# Variants of an antibody Fv against bacterial methionine–tRNA ligase

The target was bacterial methionine–tRNA ligase: MISIEDFLRVELRVAVIKHAEPHPNADKLLVLKIDAGDGNQERQIVAGIKNYYTPEELIGKQIVIVNNLAPSVIRGVESQGMLLAAKDAEKLAILTTEKNVQPGSGIQ

The starting Fv, numbered sequentially along each chain, was: VH: EVQLVESGGGLVQPGGSLRLSCAASGFTLSFYIMNWVRQAPGKGLEWVGQIINAFLADTTHYAESVKGRFTISRDDSKNSLYLQMNSLKTEDTAVYYCARDTANRTNIAYWGQGTTVTVSS VL: DIVMTQTPLSLSVTPGQPASISCKSSQSLLDNGGISYLNWVLQKPGQSPQRLIYEASNRDSGVPDRFSGSGSGTDFTLKISRVEAEDVGVYYCMQGSIRPTFGQGTKLEIK

This is the structural model for those sequences.
Amino acid sequence: MISIEDFLRVELRVAVIKHAEPHPNADKLLVLKIDAGDGNQERQIVAGIKNYYTPEELIGKQIVIVNNLAPSVIRGVESQGMLLAAKDAEKLAILTTEKNVQPGSGIQ
Amino acid sequence: EVQLVESGGGLVQPGGSLRLSCAASGFTLSFYIMNWVRQAPGKGLEWVGQIINAFLADTTHYAESVKGRFTISRDDSKNSLYLQMNSLKTEDTAVYYCARDTANRTNIAYWGQGTTVTVSS
Amino acid sequence: DIVMTQTPLSLSVTPGQPASISCKSSQSLLDNGGISYLNWVLQKPGQSPQRLIYEASNRDSGVPDRFSGSGSGTDFTLKISRVEAEDVGVYYCMQGSIRPTFGQGTKLEIK
């Protein structure tokens, strides 16, 4: 069990995918440029979704990210957050908003 | 406390197979990049391969010397990492360590005690 | 692969004297933020490896201040200001930018 205080330490935000390309050093990863409401600054994240989505179909998609995840370097590429997805034995599905909201919108 | 305990080493003939295990405690193994590193008798450290965390599709990568023969896997229910070694050669003789990368940067901070694999006729 | 070259491969040092180990990488380890991803690892006799220095110059917790790392880009140095008997073992530089690679190791012995 976790407390509500534990949950509230995780900051979830809506972001919009602006660009996607294969990771240069990993077979199952995409490098995404996203708008997380940071003004004119795009953010970069690395996501394990290459086998499930093409870069083209991702452009413009609203996603849910962990906004306050510490940056990491994944096979030489910096990642500044993490998208959320649901997965079963056969499929992976990115969590998205049912209706569009502003980039950077909070999740409650 | 972070602990990594390797097991499954032993004596095997060339062409044989062996599965190594690494039991992790004090952290959730699937959240981290995990590595296998080996050390032949009297030699230096050699990276064998890695499995990237569950959030990045469990992507695996291998040193050229073992690619196609070794397979890294993870059992999340047991918080355990495995190295399946097939078509073993005498040059695979080594102590095998499992090792955890840090969450933020690609560097190895934690090492297990190692398990010995001897490949000989 | 990034090749890591250590010199010397062996050192024999009188207790209380300094020691210095060089490591050169075949490619720059410097990131866009000015951090070099170079680590120093010690393997004491009969033990598994343990990290001493990360990001070229940061001492790991519990590492004595007589150990210091320096350098950037492709050229790195580990210094021990006053060698003690407990410092014997093999020292490796390593990097993990894309995949981990290690130097050949430097064996430190006491005269």
């Amino acid at each position: 069990m976790i407390s509500i205080e534990d949950f509230l330490r995780v900051e979830l935000r809506v972001a919009v995918i602006k660009h996607a390309e294969p990771h240069p050093n990993a077979d199952k990863l995409l490098v995404l440029k996203i708008d997380a409401g940071d003004g004119n600054q795009e953010r970069q994240i690395v996501a394990g979704i290459k086998n499930y989505y093409t870069p083209e179909e991702l452009i413009g998609k609203q996603i849910v990210i962990v906004n306050n995840l510490a940056p990491s370097v994944i096979r030489g590429v910096e990642s500044q957050g993490m998208l959320l997805a649901a997965k079963d034995a056969e499929k992976l599905a990115i969590l998205t908003t049912e209706k569009n909201v502003q980039p950077g919108s909070g999740i409650q | 406390e972070v602990q990594l305990v390797e097991s499954g080493g032993g004596l095997v003939q060339p062409g044989g197979s062996l599965r190594l295990s690494c039991a992790a405690s004090g952290f959730t193994l699937s959240f981290y990049i995990m590595n296998w590193v080996r050390q032949a008798p009297g030699k230096g450290l050699e990276w064998v391969g890695q499995i990237i965390n569950a959030f990045l599709a469990d992507t695996t990568h291998y040193a050229e010397s073992v690619k196609g023969r070794f397979t890294i896997s993870r059992d999340d229910s047991k918080n355990s990492l495995y190295l399946q070694m097939n078509s073993l050669k005498t040059e695979d003789t080594a102590v095998y360590y499992c090792a955890r990368d840090t969450a933020n940067r690609t560097n190895i901070a934690y090492w297990g005690q190692g398990t010995t694999v001897t490949v000989s006729s | 692969d990034i090749v890591m070259t250590q010199t010397p491969l062996s050192l024999s040092v009188t207790p209380g004297q300094p020691a210095s180990i060089s490591c050169k990488s075949s490619q720059s380890l410097l990131d866009n933020g000015g951090i070099s991803y170079l680590n120093w690892v010690l393997q004491k006799p009969g033990q598994s490896p343990q990290r001493l220095i990360y990001e070229a110059s940061n001492r790991d917790s519990g590492v004595p201040d007589r150990f210091s790392g320096s350098g950037s880009g492709t050229d790195f140095t580990l210094k021990i200001s006053r060698v003690e008997a407990e410092d014997v073992g093999v020292y490796y530089c390593m990097q993990g930018s894309i995949r981990p690679t290690f130097g050949q190791g430097t064996k430190l012995e006491i005269k």

All structures and outcomes below were predicted by a structural model, and none was verified by measurement.

## Round 1: VH F55V + VH L56W

In CDR-H2, VH F55 rested on target M82, and VH L56 on target L29, V46, A47 and I74. Predicted binding was weaker after the two changes, and no reliable pose emerged. Valine may have fallen short of the methionine, or tryptophan may have crowded the hydrophobic patch.

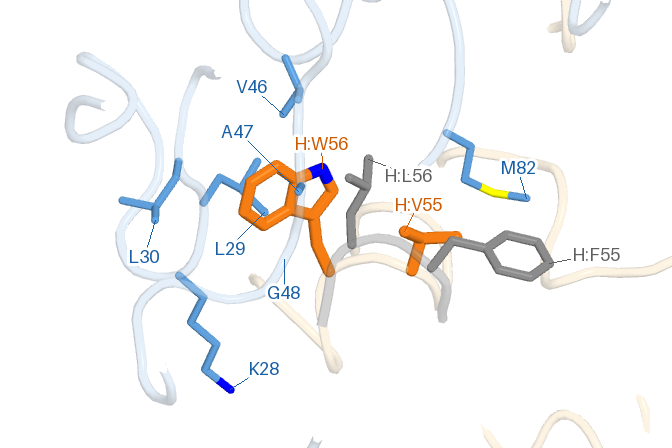
VH F55V + VH L56W on the earlier pose, with old side chains gray, new ones orange, and target residues, including L29, V46 and M82, blue. In every panel, a dashed line is a polar contact in that particular model; a bond that most other predictions lack is treated as absent in the text.

## Round 2: VH F55Y + VH T59W + VL I98S

VH F55 touched target M82, VH T59 touched target K28, and VL I98 lay against target N25 and R75. The calculation disfavored the combination and could not place it reliably. Added polarity or bulk might have been responsible.

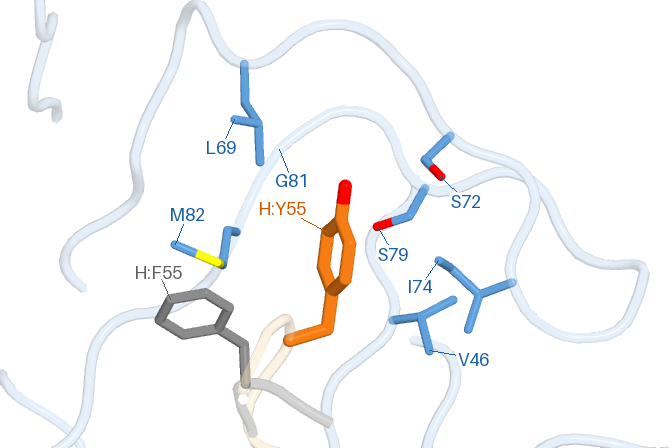
VH F55Y near target V46, I74 and M82.

## Round 3: VH T106W

VH T106, in CDR-H3, only grazed target V73. Predicted affinity decreased with tryptophan. The pose was uncertain, possibly because the large ring lacked room.

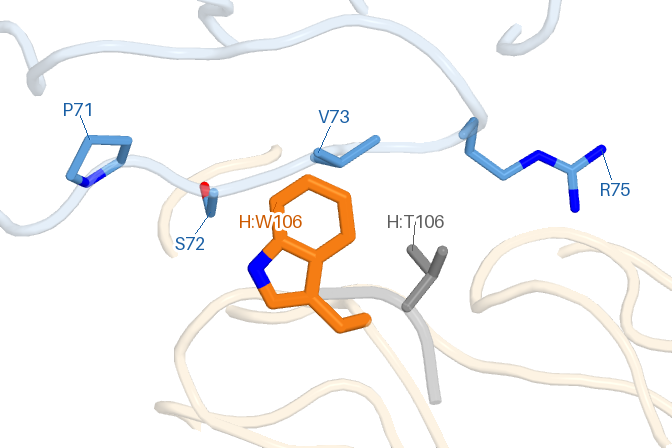
VH T106W on the earlier pose, near target S72, V73 and R75.

## Round 4: VH I52L

VH I52, in CDR-H2, sat against target R75. The leucine variant was predicted to bind far more tightly and became the running best.

Leucine merely brushed target L29, I74 and R75. VL N32 gained a hydrogen bond to target E78, while VH L56 lost target V46 and A47, and VH H61 lost target A26. These contacts did not explain so large a gain; moving the side-chain branch may have let the loop settle differently.

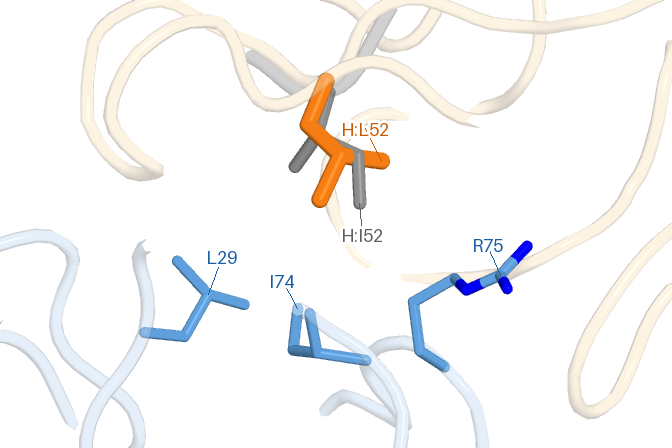
VH I52L beside target L29, I74 and R75.

## Round 5: VH T59I + VH T106A

VH T59 leaned on target K28, whereas VH T106 had no steady partner. Predicted binding was much weaker, with no dependable pose. Both changes removed a hydroxyl that may have supported loop shape.

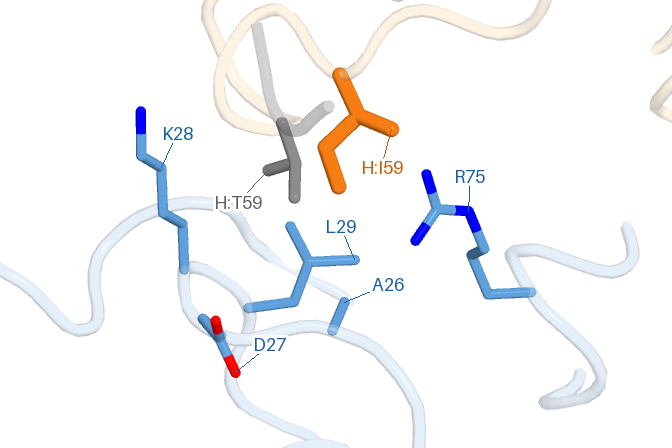
VH T59I near target D27, K28 and L29.

## Round 6: VL I98W + VL R99Q

In CDR-L3, VL I98 touched target N25 and R75, with a backbone hydrogen bond to the latter, which VL R99 only skimmed. Predicted affinity was essentially unchanged, and the pair was not kept.

VL W98 touched target N25, R75 and G76 without the backbone bond, and VL Q99 hydrogen-bonded to target R75. A bond from VH N104 to target S72 appeared as one from VH H61 to target N25 vanished, so gains and losses may have cancelled.

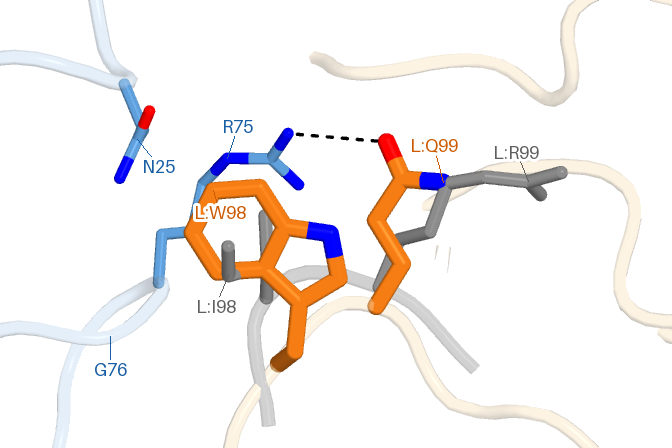
VL I98W + VL R99Q beside target N25, R75 and G76.

## Round 7: VH T59W + VH N104I

VH T59 contacted target K28, and VH N104, in CDR-H3, contacted target S72. The calculation strongly disfavored the pair and gave no trustworthy pose. Small polar residues may have suited one or both sites better than hydrophobic ones.

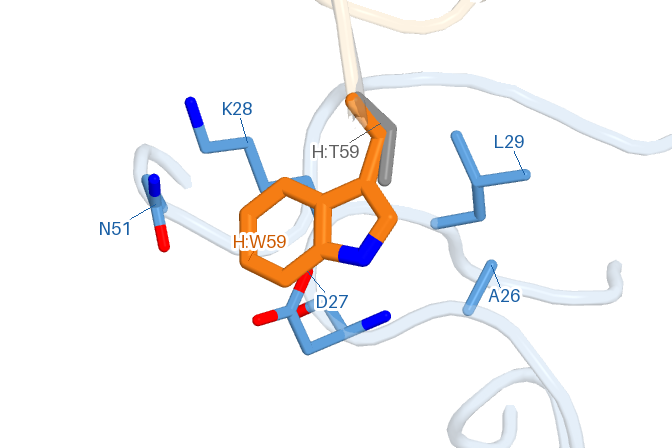
VH T59W on the earlier pose, near target D27, K28 and N51.

## Round 8: VH Q50E + VH N104F

VH Q50, in CDR-H2, hydrogen-bonded to target R75, and VH N104 lay on target S72. The variant was predicted to bind more weakly.

Yet VH E50 formed a salt bridge with target R75, and VH F104 reached target L69, S72 and I74. Burying a charge or accommodating the ring may have cost more than these contacts returned.

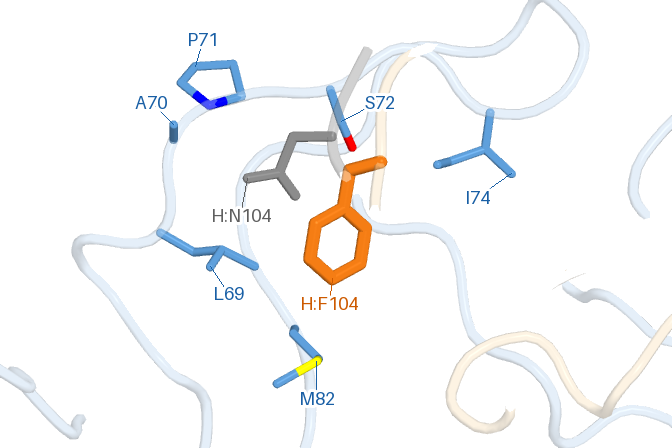
VH N104F among target L69, S72 and I74.

## Round 9: VH L56H + VL I98N

VH L56 nestled against target L29 and I74, and VL I98 against target N25 and R75. Predicted affinity decreased sharply, and the pose was unresolved. Polar side chains probably replaced the hydrocarbon packing poorly at one or both sites.

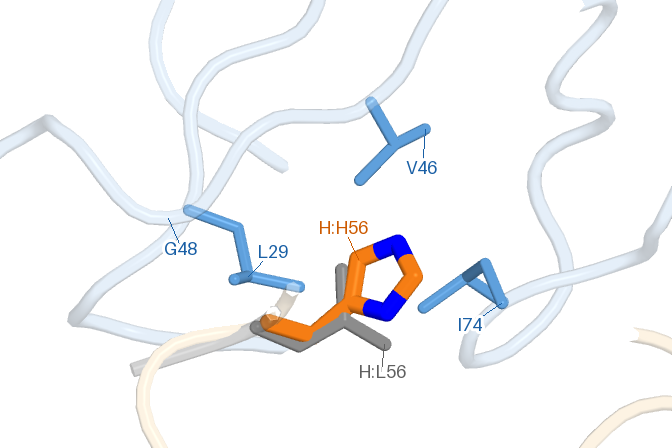
VH L56H near target L29, V46 and I74.

## Round 10: VH A57W + VH N104Y

VH A57, in CDR-H2, fitted against target K28 and G48, while VH N104 met target S72. The calculation disfavored the two aromatics.

VH W57 spanned target G48, A85, K87 and L92, and VH Y104 stayed on target S72. Although VH T59 and VH T60 gained contacts, VH L56 left target L29 and VL I98 lost its backbone bond to target R75, suggesting that bulk had shifted the interface.

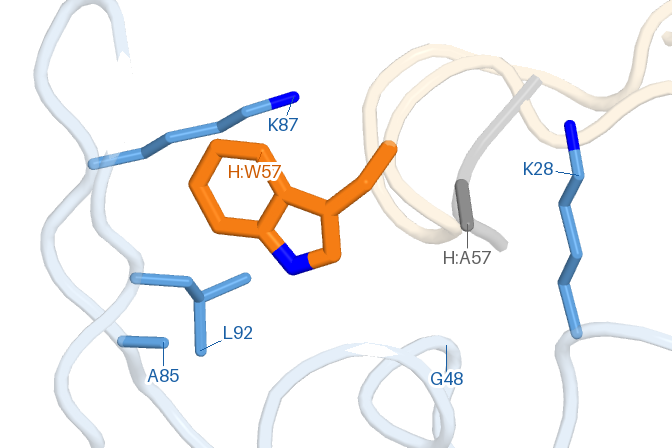
VH A57W among target G48, A85, K87 and L92.

## Round 11: VH A57Q + VL I98Q

Glutamine replaced both VH A57, next to target K28 and G48, and VL I98, next to target N25 and R75. Predicted binding was far weaker, and no convincing pose was found. Flexible amides may have fitted these sites less well than nonpolar groups.

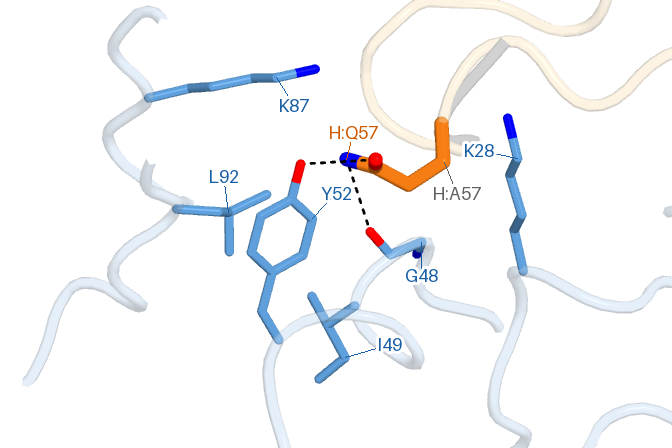
VH A57Q near target K28, G48 and Y52.

## Round 12: VL I98E

VL I98 lay along target N25 and R75 and held the arginine through a backbone hydrogen bond. Glutamate alone was strongly disfavored by the calculation, leaving the pose in doubt. Despite the nearby positive charge, the site seemed to need nonpolar surface more than an acid.

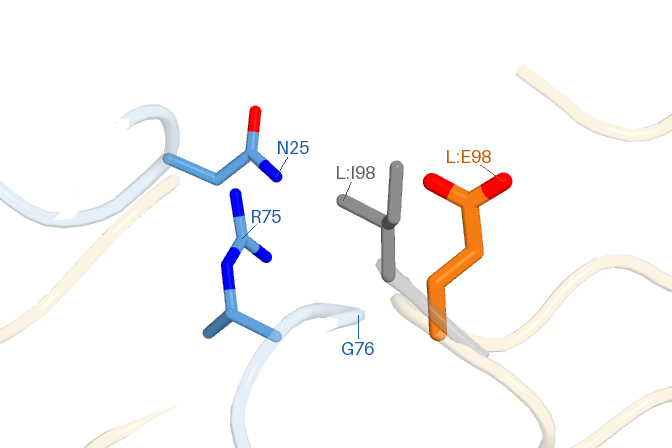
VL I98E on the earlier pose, beside target N25, R75 and G76.

## Round 13: VH Q50Y + VL I98Y

VH Q50 and VL I98 both engaged target R75. With two tyrosines, the Fv was predicted to bind much more weakly and could not be placed with confidence. Since tryptophan had been tolerated at VL 98 alongside VL R99Q, crowding at VH 50 was a plausible but unproven cause.

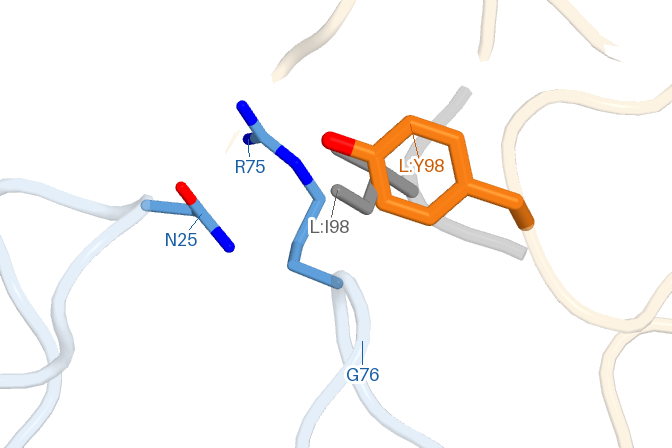
VL I98Y beside target N25, R75 and G76.

## Round 14: VH A57E + VH N104M

VH A57 adjoined target K28 and G48, and VH N104 adjoined target S72. Predicted affinity decreased.

VH E57 kept both neighbors and added a hydrogen bond to target Y52 and a salt bridge with target K87, while VH M104 moved to target A70. The new polar bonds may not have repaid desolvating the acid or losing the asparagine.

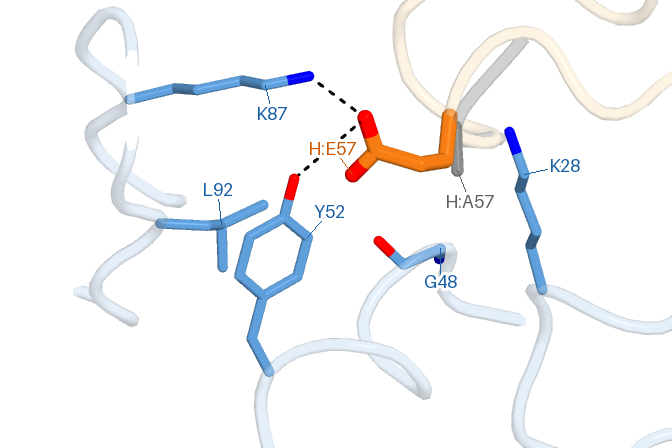
VH A57E among target K28, Y52 and K87.

## Round 15: VH L52I + VH A57K

VH L52, lightly touching target L29, I74 and R75, reverted to isoleucine, and lysine replaced VH A57 beside target K28 and G48. Predicted binding was much weaker, without a reliable pose. The reversion probably undid the gain of round 4, and target K28 and K87 may also have repelled the lysine.

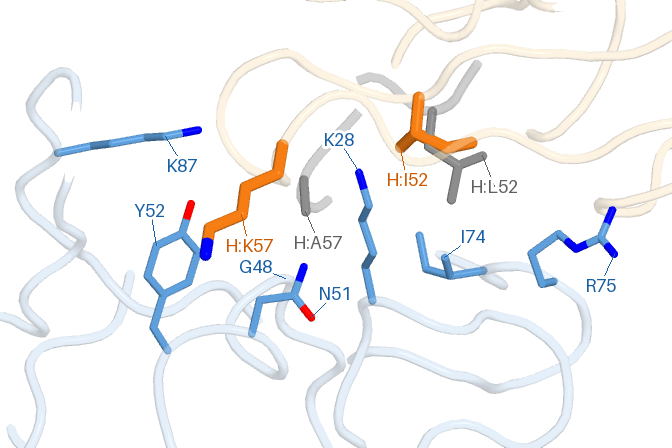
VH L52I + VH A57K on the earlier pose, near target K28, I74, R75 and K87.

## Round 16: VH R105Y + VL S97V

VH R105, in CDR-H3, grazed target P71, and VL S97, in CDR-L3, shared a backbone-to-backbone hydrogen bond with target G76. The calculation favored the pair, which joined VH I52L in the running best.

VH Y105 lay on target S72 and I74, and VL V97 kept the backbone bond. VH T106 met target V73, and VL N32 added a backbone bond to target E78. Better coverage of this stretch probably helped, though neither change was tested alone.

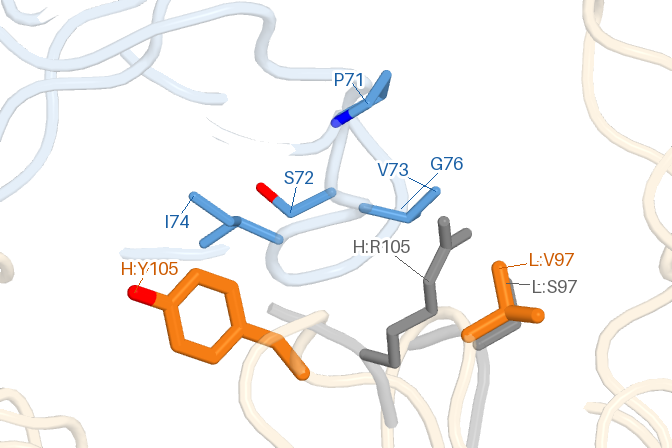
VH R105Y + VL S97V near target S72, V73, I74 and G76.

## Round 17: VL D31Y + VL R99Y

VL D31, in CDR-L1, sat near the like charge of target E78, and VL R99 skimmed target R75. Predicted affinity increased, and both changes were carried forward.

VL Y31 covered target V73 and E78, while VL Y99 remained peripheral. VL N32 traded a hydrogen bond to target E78 for one to the target S72 backbone and reached target P71. VH T59 and VL I98 lost target K28 and N25, respectively. Replacing repulsion with packing was a likely contributor, but it was not isolated.

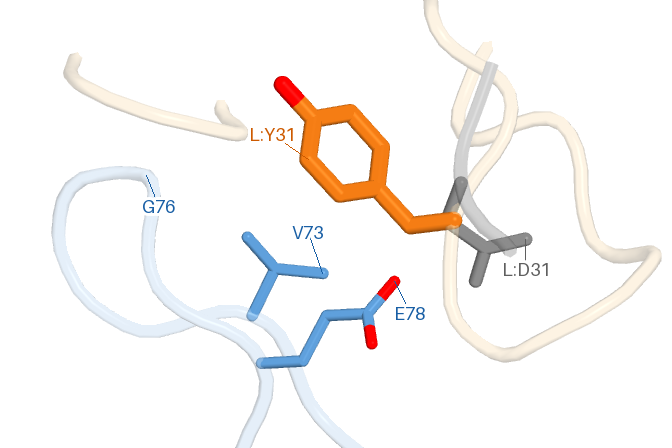
VL D31Y beside target V73, G76 and E78.

## Round 18: VH I33Y + VH A54I + VL V97I

VH I33, in CDR-H1, and VH A54, in CDR-H2, had no steady contacts, while VL V97 bonded to the target G76 backbone. Predicted binding was stronger, and all three changes were kept.

VL I97 retained that bond and reached target V73, VH Y33 brushed target I74, and VH I54 still had no partner. VH L52 settled on target R75, and VH N104 bonded to the target A70 backbone. These gains may have outweighed the loss of VH Y105 from target I74, of VH T106 from target V73, and of the VL I98 backbone bond.

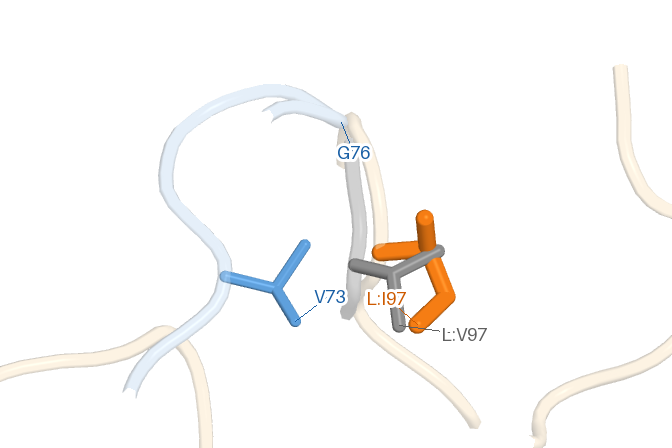
VL V97I beside target V73 and G76.

## The final design and what the predictions favored

The round 18 variant was the best overall and was predicted to bind far more tightly than the start: VH: EVQLVESGGGLVQPGGSLRLSCAASGFTLSFYYMNWVRQAPGKGLEWVGQILNIFLADTTHYAESVKGRFTISRDDSKNSLYLQMNSLKTEDTAVYYCARDTANYTNIAYWGQGTTVTVSS VL: DIVMTQTPLSLSVTPGQPASISCKSSQSLLYNGGISYLNWVLQKPGQSPQRLIYEASNRDSGVPDRFSGSGSGTDFTLKISRVEAEDVGVYYCMQGIIYPTFGQGTKLEIK

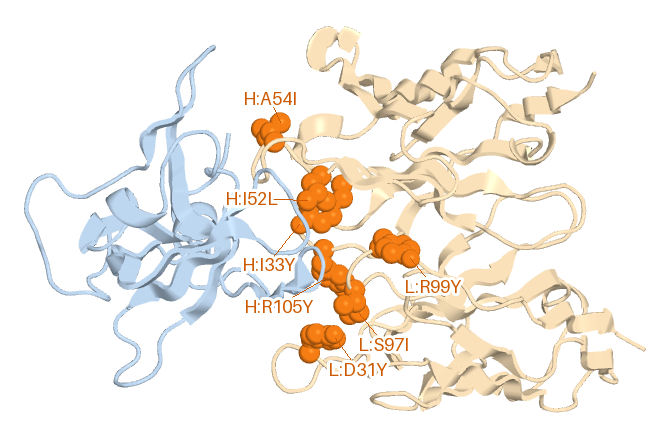
The final complex, with the target pale blue, the binder pale orange, and side chains that differ from the start as orange spheres.

The predictions favored surrounding target R75 with hydrogen bonds from VH Q50 and framework VH H61, and with aliphatic packing from VH L52 and VL I98. Leucine over isoleucine at VH 52 was the only gain traced to a single change. Nearby, nonpolar VH F55 and VH L56 covered target M82, L29, V46 and I74, and small VH A57 fitted against target K28 and G48.

Along target A70 to E78, the favored designs combined aromatics at VL 31 and VH 105, hydrogen-bonding asparagines at VL 32 and VH 104, and a branched hydrophobic residue at VL 97 that preserved the backbone bond to target G76.

The predictions argued directly against glutamate at VL 98 and tryptophan at VH 106. From combined changes, and so less surely, they argued against an acid facing target E78, small or amide polar residues at VL 98, larger residues at VH 57, and hydrophobic or aromatic replacements at VH 59 and VH 104. Extra contacts, even salt bridges, did not ensure stronger predicted binding.